Designing a minibinder against a Halothiobacillaceae adenylyltransferase domain

This site asks a binder to satisfy three kinds of chemistry at once: a strand edge with backbone groups available for hydrogen bonding, hydrophobic side chains on the neighbouring helices, and a polar patch where acids and bases sit close together. The target is a PII-uridylyltransferase/glutamine-synthetase adenylyltransferase domain-containing protein from Halothiobacillaceae. All structures and binding changes described here are computed predictions, not experimental observations.

Target sequence: MLYEVDTRLRPDGAGGLLVSSLQGFEQYQKQHAWLWETQALCRARFIAGQNQIAERFATIRRDTLCAPRDPATLKEAVLDMRQKMRAEHGQTGAGETFHLKRGIGGITDIEFMVQYLLLRHAHAHPEIVAFTDNIRQLRALSEAGLLDGELSEQLVTAYQRLRNTSHRRTLNKQSLALPCADFAKERTVVLAAWQQIFEL

Starting binder, 87 residues: MSSLSSDDEWFVIEIDDDNDEFTDFIKEYLSSYSAKAKKKRISSGLVTRYEFKNGSSSFFIYIYKKRDKLFILVTTNEDLPFDAIFL

Predicted structure:
Amino acid sequence: MLYEVDTRLRPDGAGGLLVSSLQGFEQYQKQHAWLWETQALCRARFIAGQNQIAERFATIRRDTLCAPRDPATLKEAVLDMRQKMRAEHGQTGAGETFHLKRGIGGITDIEFMVQYLLLRHAHAHPEIVAFTDNIRQLRALSEAGLLDGELSEQLVTAYQRLRNTSHRRTLNKQSLALPCADFAKERTVVLAAWQQIFEL
Amino acid sequence: MSSLSSDDEWFVIEIDDDNDEFTDFIKEYLSSYSAKAKKKRISSGLVTRYEFKNGSSSFFIYIYKKRDKLFILVTTNEDLPFDAIFL
């Protein structure tokens, strides 16, 4: 039996279950599948369960996010995943609209930049993963000197407008595809940040 | 060994998922590795349950999406009252 509930799987209970459930299926089939689990942990909060599991979840989350990673391999995996997500939506360049969440220059691009920076730098700067929301993460990255402060605040401002608009339209049952011109400033900030952060 | 843990071990994590694409991706990923997937009705809607093997024991992952939030319940106890946990 004790296949090695090895040191990463932690044999002593509920924390081992989390590691087992996520990593026990990790057969290194695709780096992207492993990456989405790690990207999800950037935004994950323990909200219910036994207290000792909460403490172990926090430890596992921090240890996973802070693992050392090769920047070139990480960058390629993140960019490939984003490209696959865009391809699944069949964007054909239909006019001058974009989807507030999924579109180029939208919310998902901001989330991917934040998650890339966290996963790239948390080994040396574990404080940047203390929070689970994009705004505090952007600010933590700036405070750690890993993201220019002006760019960080521009991304925060763009994120807030995109998200607030998305929430309002969802509540009103309206489409999230809107004219690019209505968000030209935000999209320009996001696109410029994307090229700078991923060094394109 | 799961026999070394309480039968009522469980936890819930919440993930902000502003784009439904992440929820769809995680469901596709879990379907690739689970022994089976099964929809289960609770008072607030339907959840998807995935069963996984860990040696001679099993654990379960339940996925529930409510608006912009994704909830993931991990448990070794398939009789856990999901409604009480999320209500």

The binder's first strand pairs with the target strand around R45 and I47. The following loop reaches toward target K101 and R163, and the first helix lies against target W36. Each variant is made from the running best, initially this starting design.

E14Y replaces a first-strand glutamate that pairs with the backbone of target R45, forms a salt bridge with its side chain and rests against target I47. In the prediction, the variant looks like a worse binder than the running best. It cannot be placed on the target with confidence, so the loss of the salt bridge is only a plausible cause.

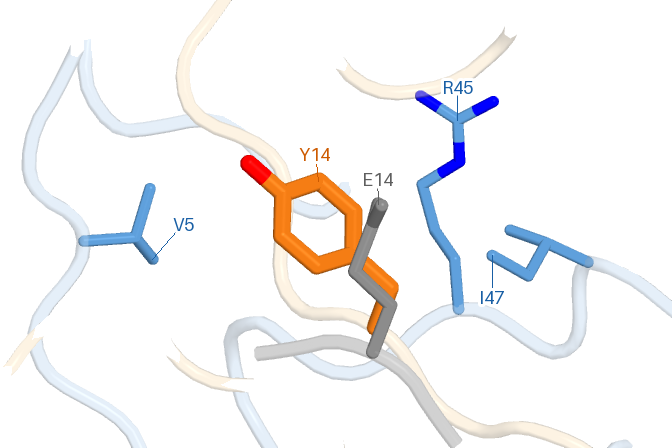
E14Y beside target V5, R45 and I47, with the old side chain in gray, the new one in orange and target residues in blue. In every panel, a dashed line is a polar contact in that particular model; the text goes by what most predictions agree on, which may be fewer bonds.

S6Y, F11K, Y33H and F52L come together. Binder F11 lies against target L18, F46 and I53, binder F52 meets target F25, and the other two have no lasting contact. Introduce these substitutions and what you get is a predicted decline in binding. No reliable pose emerges. A lysine among hydrophobic residues is a likely liability, though its effect is not isolated.

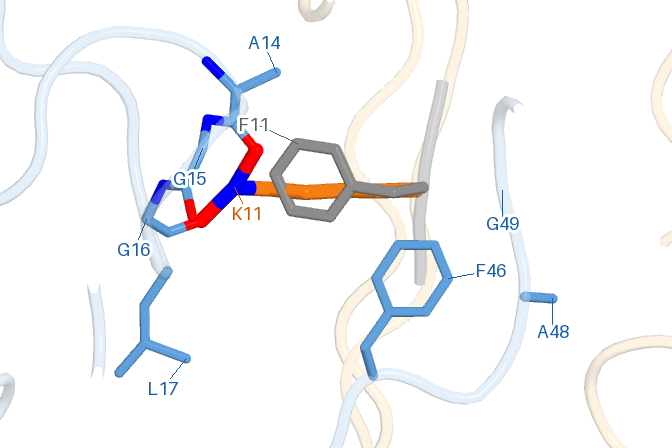
F11K near target L17, F46, A48 and G49.

D16L changes the end of the first strand, where the aspartate has a backbone hydrogen bond to target R43. The mutant is predicted to bind far more avidly than the running best, and it is carried forward. The pose shifts, and L16 adds backbone pairing with target R43 and leans on target D133, while binder I26 and Y29 leave target W36. Leucine probably helps by removing a negative charge near D133 and letting the strand pairing extend.

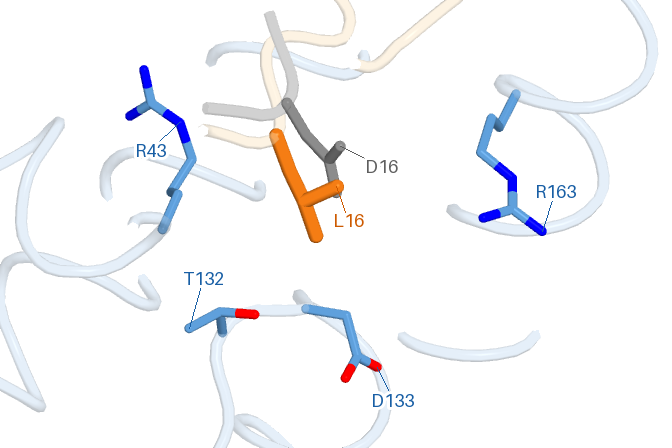
D16L among target R43, T132, D133 and R163.

D17E lengthens a loop acid that forms a salt bridge with target R43, and F71I alters a fifth-strand residue resting on target I47. This variant looks like a worse binder in the model. E17 trades the salt bridge for hydrogen bonds to target R43, N134 and Y159, while I71 only grazes I47. The new bonds may not repay the lost charge pair and packing.

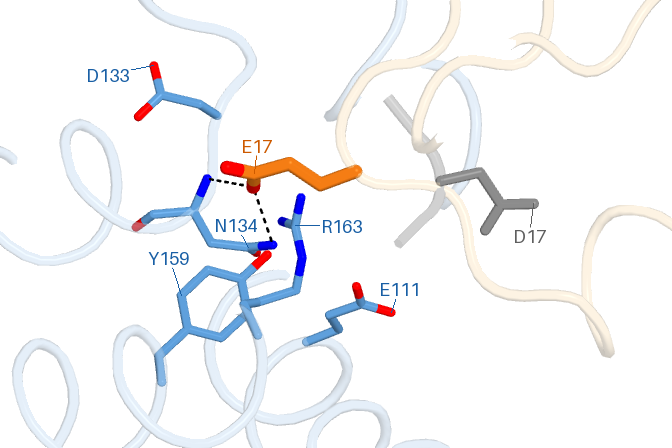
D17E near target D133, N134, Y159 and R163, with the old binder laid onto the new pose.

L16Y replaces the leucine beside target R43 and D133, along with M1Q, S3N and N54Q at positions off the interface. The computed result is a decline in binding. Y16 keeps the leucine's contacts, and binder R67 gains one with target H167, so the contacts do not explain the decline.

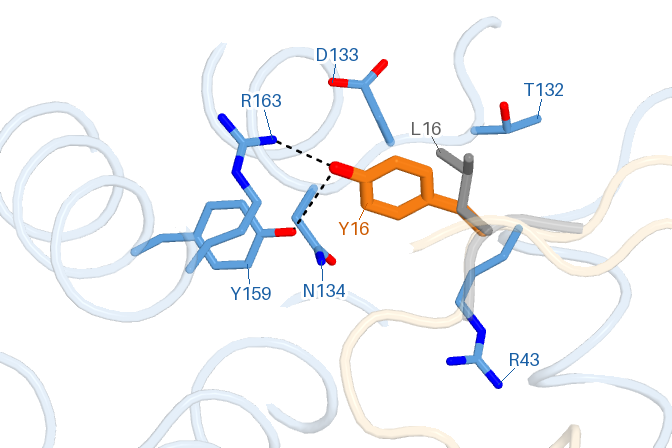
L16Y beside target R43, T132, D133 and N134.

E14D, L16F, D18R and D68Y are combined. Binder E14 holds target R45 and I47, L16 meets target R43 and D133, D18 hydrogen-bonds to target K101 and Y159, and D68 brushes target R163 and H167. The mutant is expected to bind far less avidly than the running best. Its placement is uncertain. A shorter acid may reach R45 poorly, and arginine may be unwelcome near K101 and R163, but these effects cannot be separated.

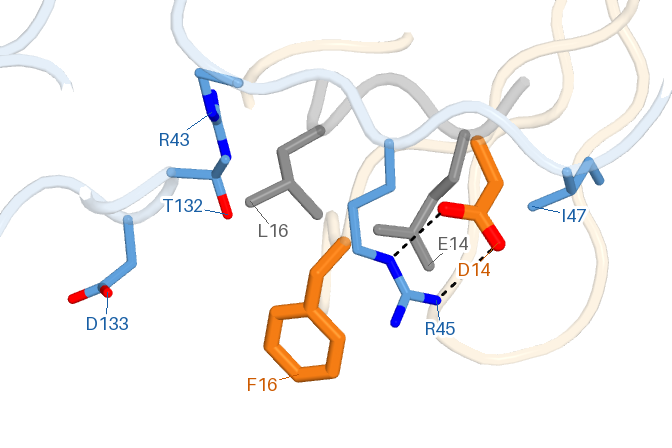
E14D and L16F with target R43, R45, I47, T132 and D133.

N19E puts a charge on a loop residue that lies against target K101 and hydrogen-bonds to target T108 and E111. As modelled, the variant looks like a much worse binder. E19 gains a salt bridge with K101, but loses both hydrogen bonds and sits near the like charge of E111. A neutral amide, able to donate as well as accept hydrogen bonds, seems better suited to this mixed patch.

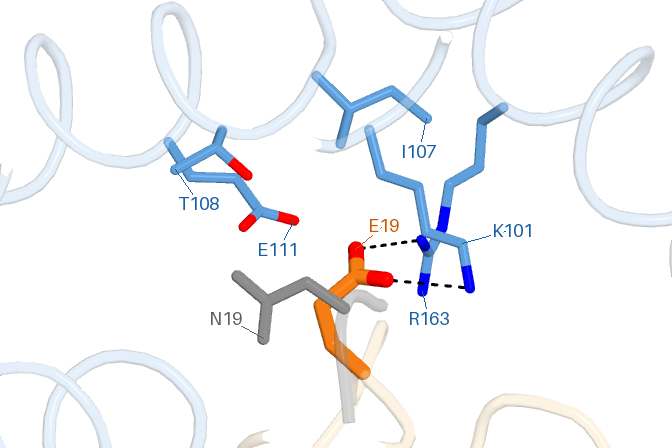
N19E among target K101, T108 and E111.

M1R, D18Y, F59A and D68S come next. Binder D18 bonds to target K101 and Y159, D68 skims target R163 and H167, and M1 and F59 have no stable partner. Make these changes and predicted binding declines. Y18 retains only a glancing contact with target R43, and S68 has none. Losing the aspartate's polar contacts is a reasonable, though unisolated, explanation.

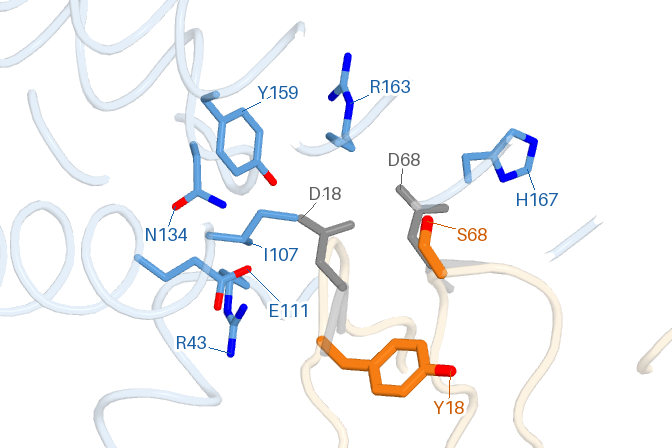
D18Y and D68S with target R43, Y159, R163 and H167.

L4F, V12L, Y29F and Y33R include one position currently at the interface, V12, which pairs with and lies against target I47 and A48. By prediction, the mutant should bind less avidly than the running best. L12 keeps those contacts, F29 lightly touches target L22 and E37, and binder D17 moves near target E111. That repulsion may contribute, but the contacts give no clear cause.

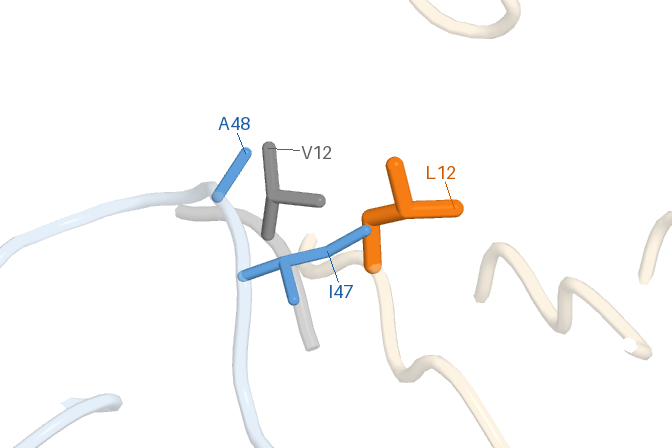
V12L against target I47 and A48.

L4V, E21Y, F71L and V74F are made together. In the binder helix, E21 touches target W36 and forms a salt bridge with target R102. Binder F71 rests on target I47, while L4 and V74 make no regular contact. The variant looks like a better binder in the prediction, and all four substitutions are kept. Y21 settles against target M85 and F112, binder I26 regains target W36, and L71 hardly reaches I47. An aromatic ring on this hydrophobic surface plausibly outweighs the lost salt bridge, although the gain belongs to the whole set.

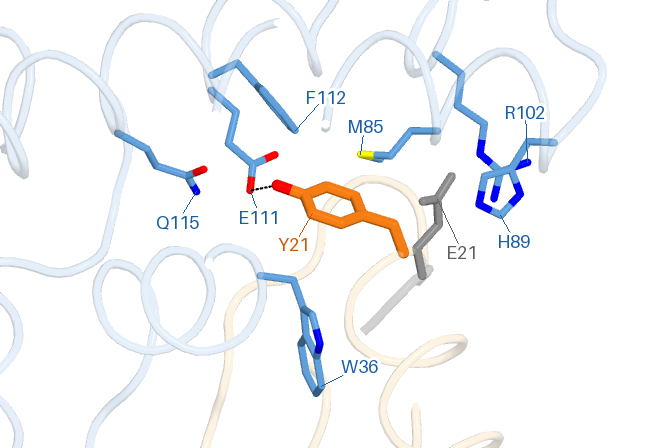
E21Y among target W36, M85, R102 and F112.

E9F changes a loop residue that grazes target Q50, and I26M a helix residue lying on target W36. Introduce the pair and what you get is an improvement in predicted binding, so both are carried forward. F9 meets target I53, M26 stays on W36, and in the shifted pose binder Y29 and Y33 engage target L22, with Y33 also touching target S21. Added hydrophobic contact and a better seated helix may both contribute.

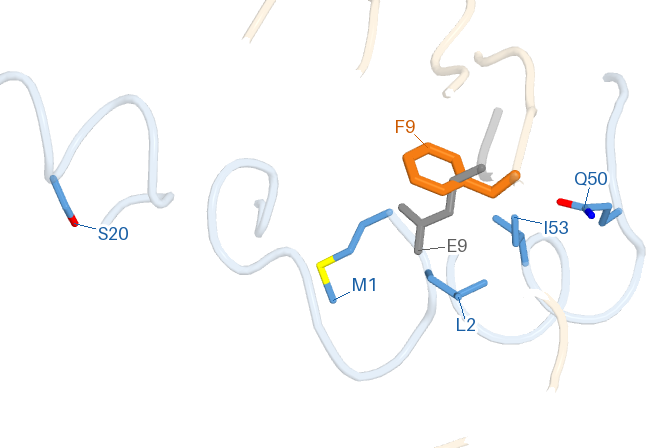
E9F near target L2, Q50 and I53.

S6A, Y33F, I61L and L71P follow. Binder Y33 lies on target S21 and L22 and hydrogen-bonds to the L22 backbone, L71 skims target I47, and the other two are off the interface. The mutant is predicted to bind far less avidly than the running best. F33, lacking the hydroxyl, loses the hydrogen bond and only brushes target S21 and G24. P71 loses contact and, having no backbone NH, may also disturb the binder's own sheet. Either could account for much of the drop.

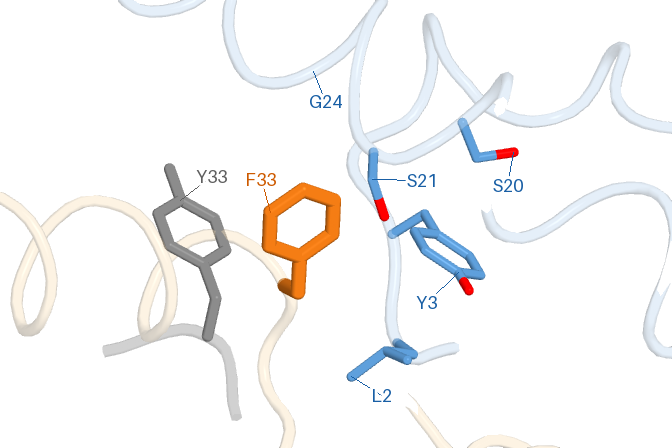
Y33F near target S20, S21 and G24, with the old binder laid onto the new pose.

F9I and V12L alter the residues that meet target I53 and target I47 and A48, respectively. In the model, this variant looks like neither a better nor a worse binder, and the running best stays. I9 only skims target Q50 and I53, while L12 keeps its backbone pairing and its packing against I47. Both positions appear to tolerate some hydrophobic variation, unless the two effects cancel.

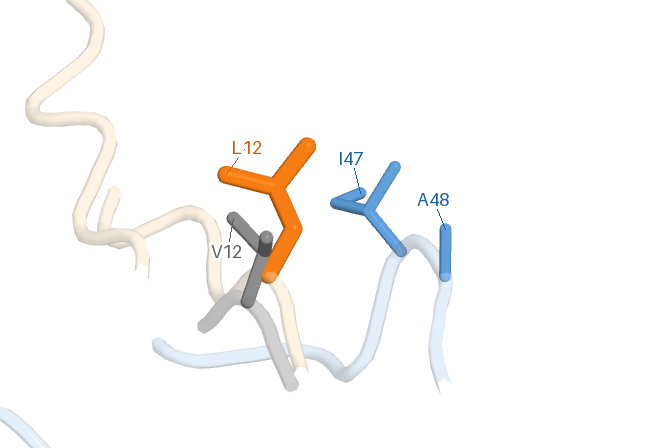
V12L beside target I47 and A48.

D18P replaces a loop aspartate that now forms salt bridges with target R43 and R163 and hydrogen bonds with target K101 and Y159, despite lying near target E111. With this substitution comes a steep decline in computed binding. P18 holds no lasting contact, and binder I15 and L16 lose some packing. Proline removes the charge and restricts the backbone, which probably unseats the loop and the adjoining strand end.

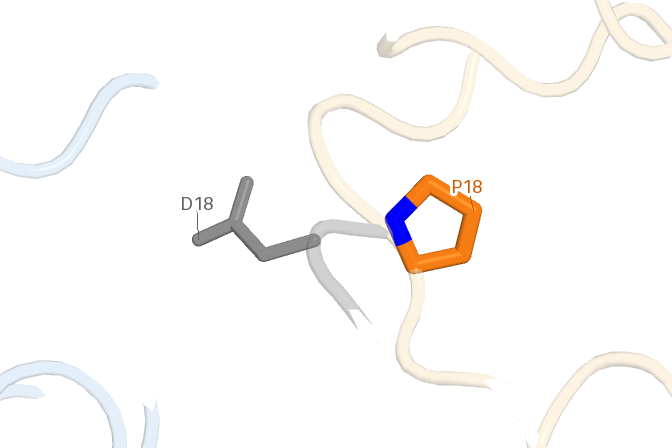
D18P with the old binder laid onto the new pose and no target residue close enough to draw.

D18P is next paired with S56D, replacing the same aspartate between target R43 and R163 along with a loop serine that has no target partner. This mutant is expected to bind far less avidly than the running best. Neither new residue engages the target. Binder D17 takes over salt bridges to both arginines, which suggests that a neighbouring acid cannot make up for proline at position 18.

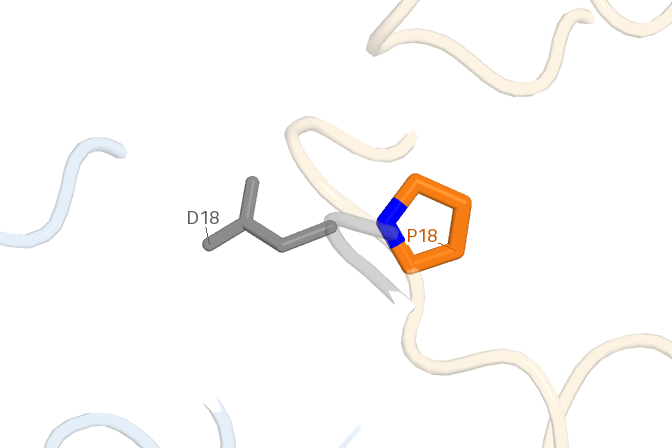
D18P, shown with the old binder laid onto the new pose, with no target residue within drawing distance.

M1K, S2V, D8F and Y21K are combined. Binder Y21 lies on target M85 and F112, D8 grazes target Q50, and M1 and S2 make no stable contact. The variant looks like a worse binder in the prediction. K21 keeps the tyrosine's partners and adds packing with target W36, a hydrogen bond to target Q39 and a salt bridge with target E111, while binder M26 leaves W36. The cost of partly burying a charge may exceed these gains, though the other substitutions could share the blame.

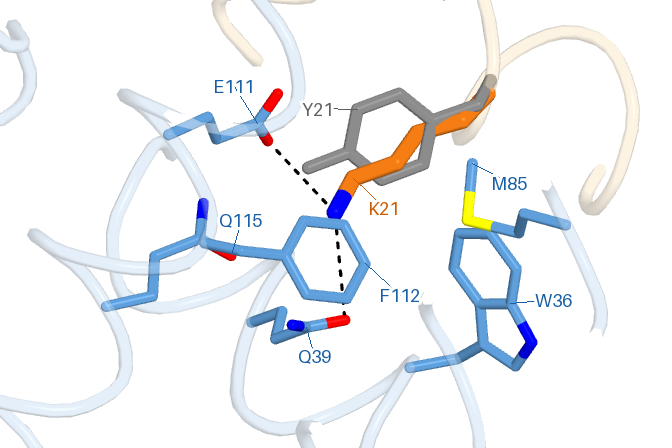
Y21K among target W36, Q39, M85, E111 and F112.

V12E, E14L, E28D and K53Q come together. Binder V12 and E14 pair with the target strand at R45, I47 and A48, E28 brushes target Y28, and K53 is off the interface. Introduce them and what you get is a large predicted decline in binding. No dependable pose is found. The likeliest reading is that the strand's chemistry is now reversed, with an acid at a hydrophobic position and leucine where R45 had a counter-charge.

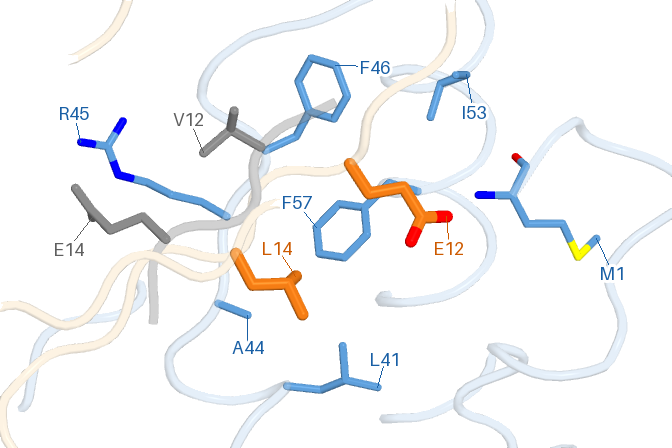
V12E and E14L near target A44, R45, F46 and I53, with the variant laid onto the earlier design's pose.

I15F enlarges a first-strand residue that fits against target A40, R43 and A44. According to the model, the mutant should bind less avidly than the running best. F15 keeps both alanines but loses R43, and as the pose shifts, binder N19, Y21 and F22 lose packing with target K101, F112 and Q39, respectively. The ring is probably too bulky for this spot.

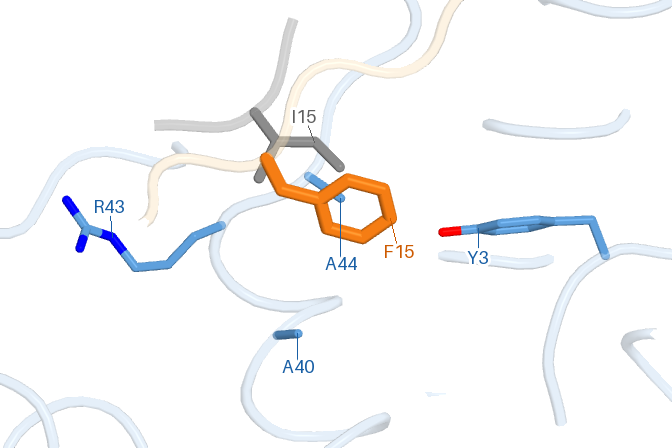
I15F beside target Y3, A40, R43 and A44.

The overall best design carries L4V, E9F, D16L, E21Y, I26M, F71L and V74F. It is predicted to bind far better than the starting design, and its interface is modelled with confidence.

Final sequence: MSSVSSDDFWFVIEILDDNDYFTDFMKEYLSSYSAKAKKKRISSGLVTRYEFKNGSSSFFIYIYKKRDKLLILFTTNEDLPFDAIFL

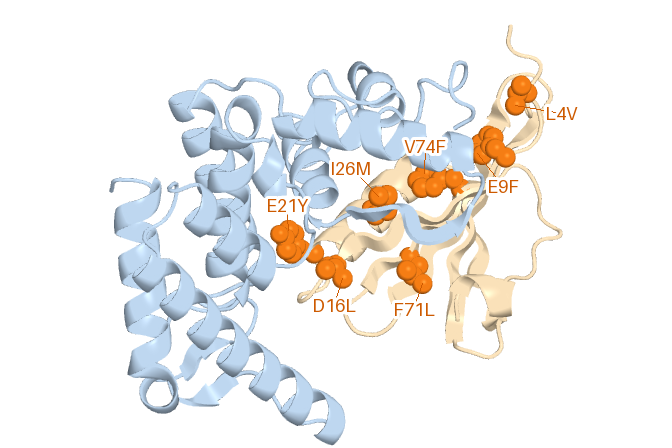
The whole final complex, with the target in pale blue, the binder in pale orange and side chains that differ from the start as orange spheres.

The predictions favor a binder strand that pairs with target R43, R45, I47 and A48 through the backbones of binder positions 12, 14 and 16. Along it, they favor hydrophobic side chains at 11 and 13 toward target F46, a modest aliphatic one at 12, glutamate at 14 facing target R45, and isoleucine over phenylalanine at 15. Leucine in place of aspartate at 16 is the one gain traced to a single substitution.

In the loop, the favored chemistry is polar: aspartate at 18 for target R43, R163 and Y159, and neutral asparagine at 19 for target T108 and E111. On the helix, the best design places tyrosine at 21 against target M85 and F112, hydrophobic residues at 25, 26 and 29 around target W36, and tyrosine at 33 bonded to the backbone of target L22. The evidence for these helix preferences is less direct, since it comes from modelled contacts and combined substitutions.

The clearest things to avoid are proline at 18 and glutamate at 19. Variants with a charge at 11 or 12, lysine at 21 or proline in the fifth strand are also disfavored, with less certainty about the cause. A new salt bridge is not enough to improve predicted binding here, and each should be weighed against the nearby charges, hydrogen bonds and packing it disturbs.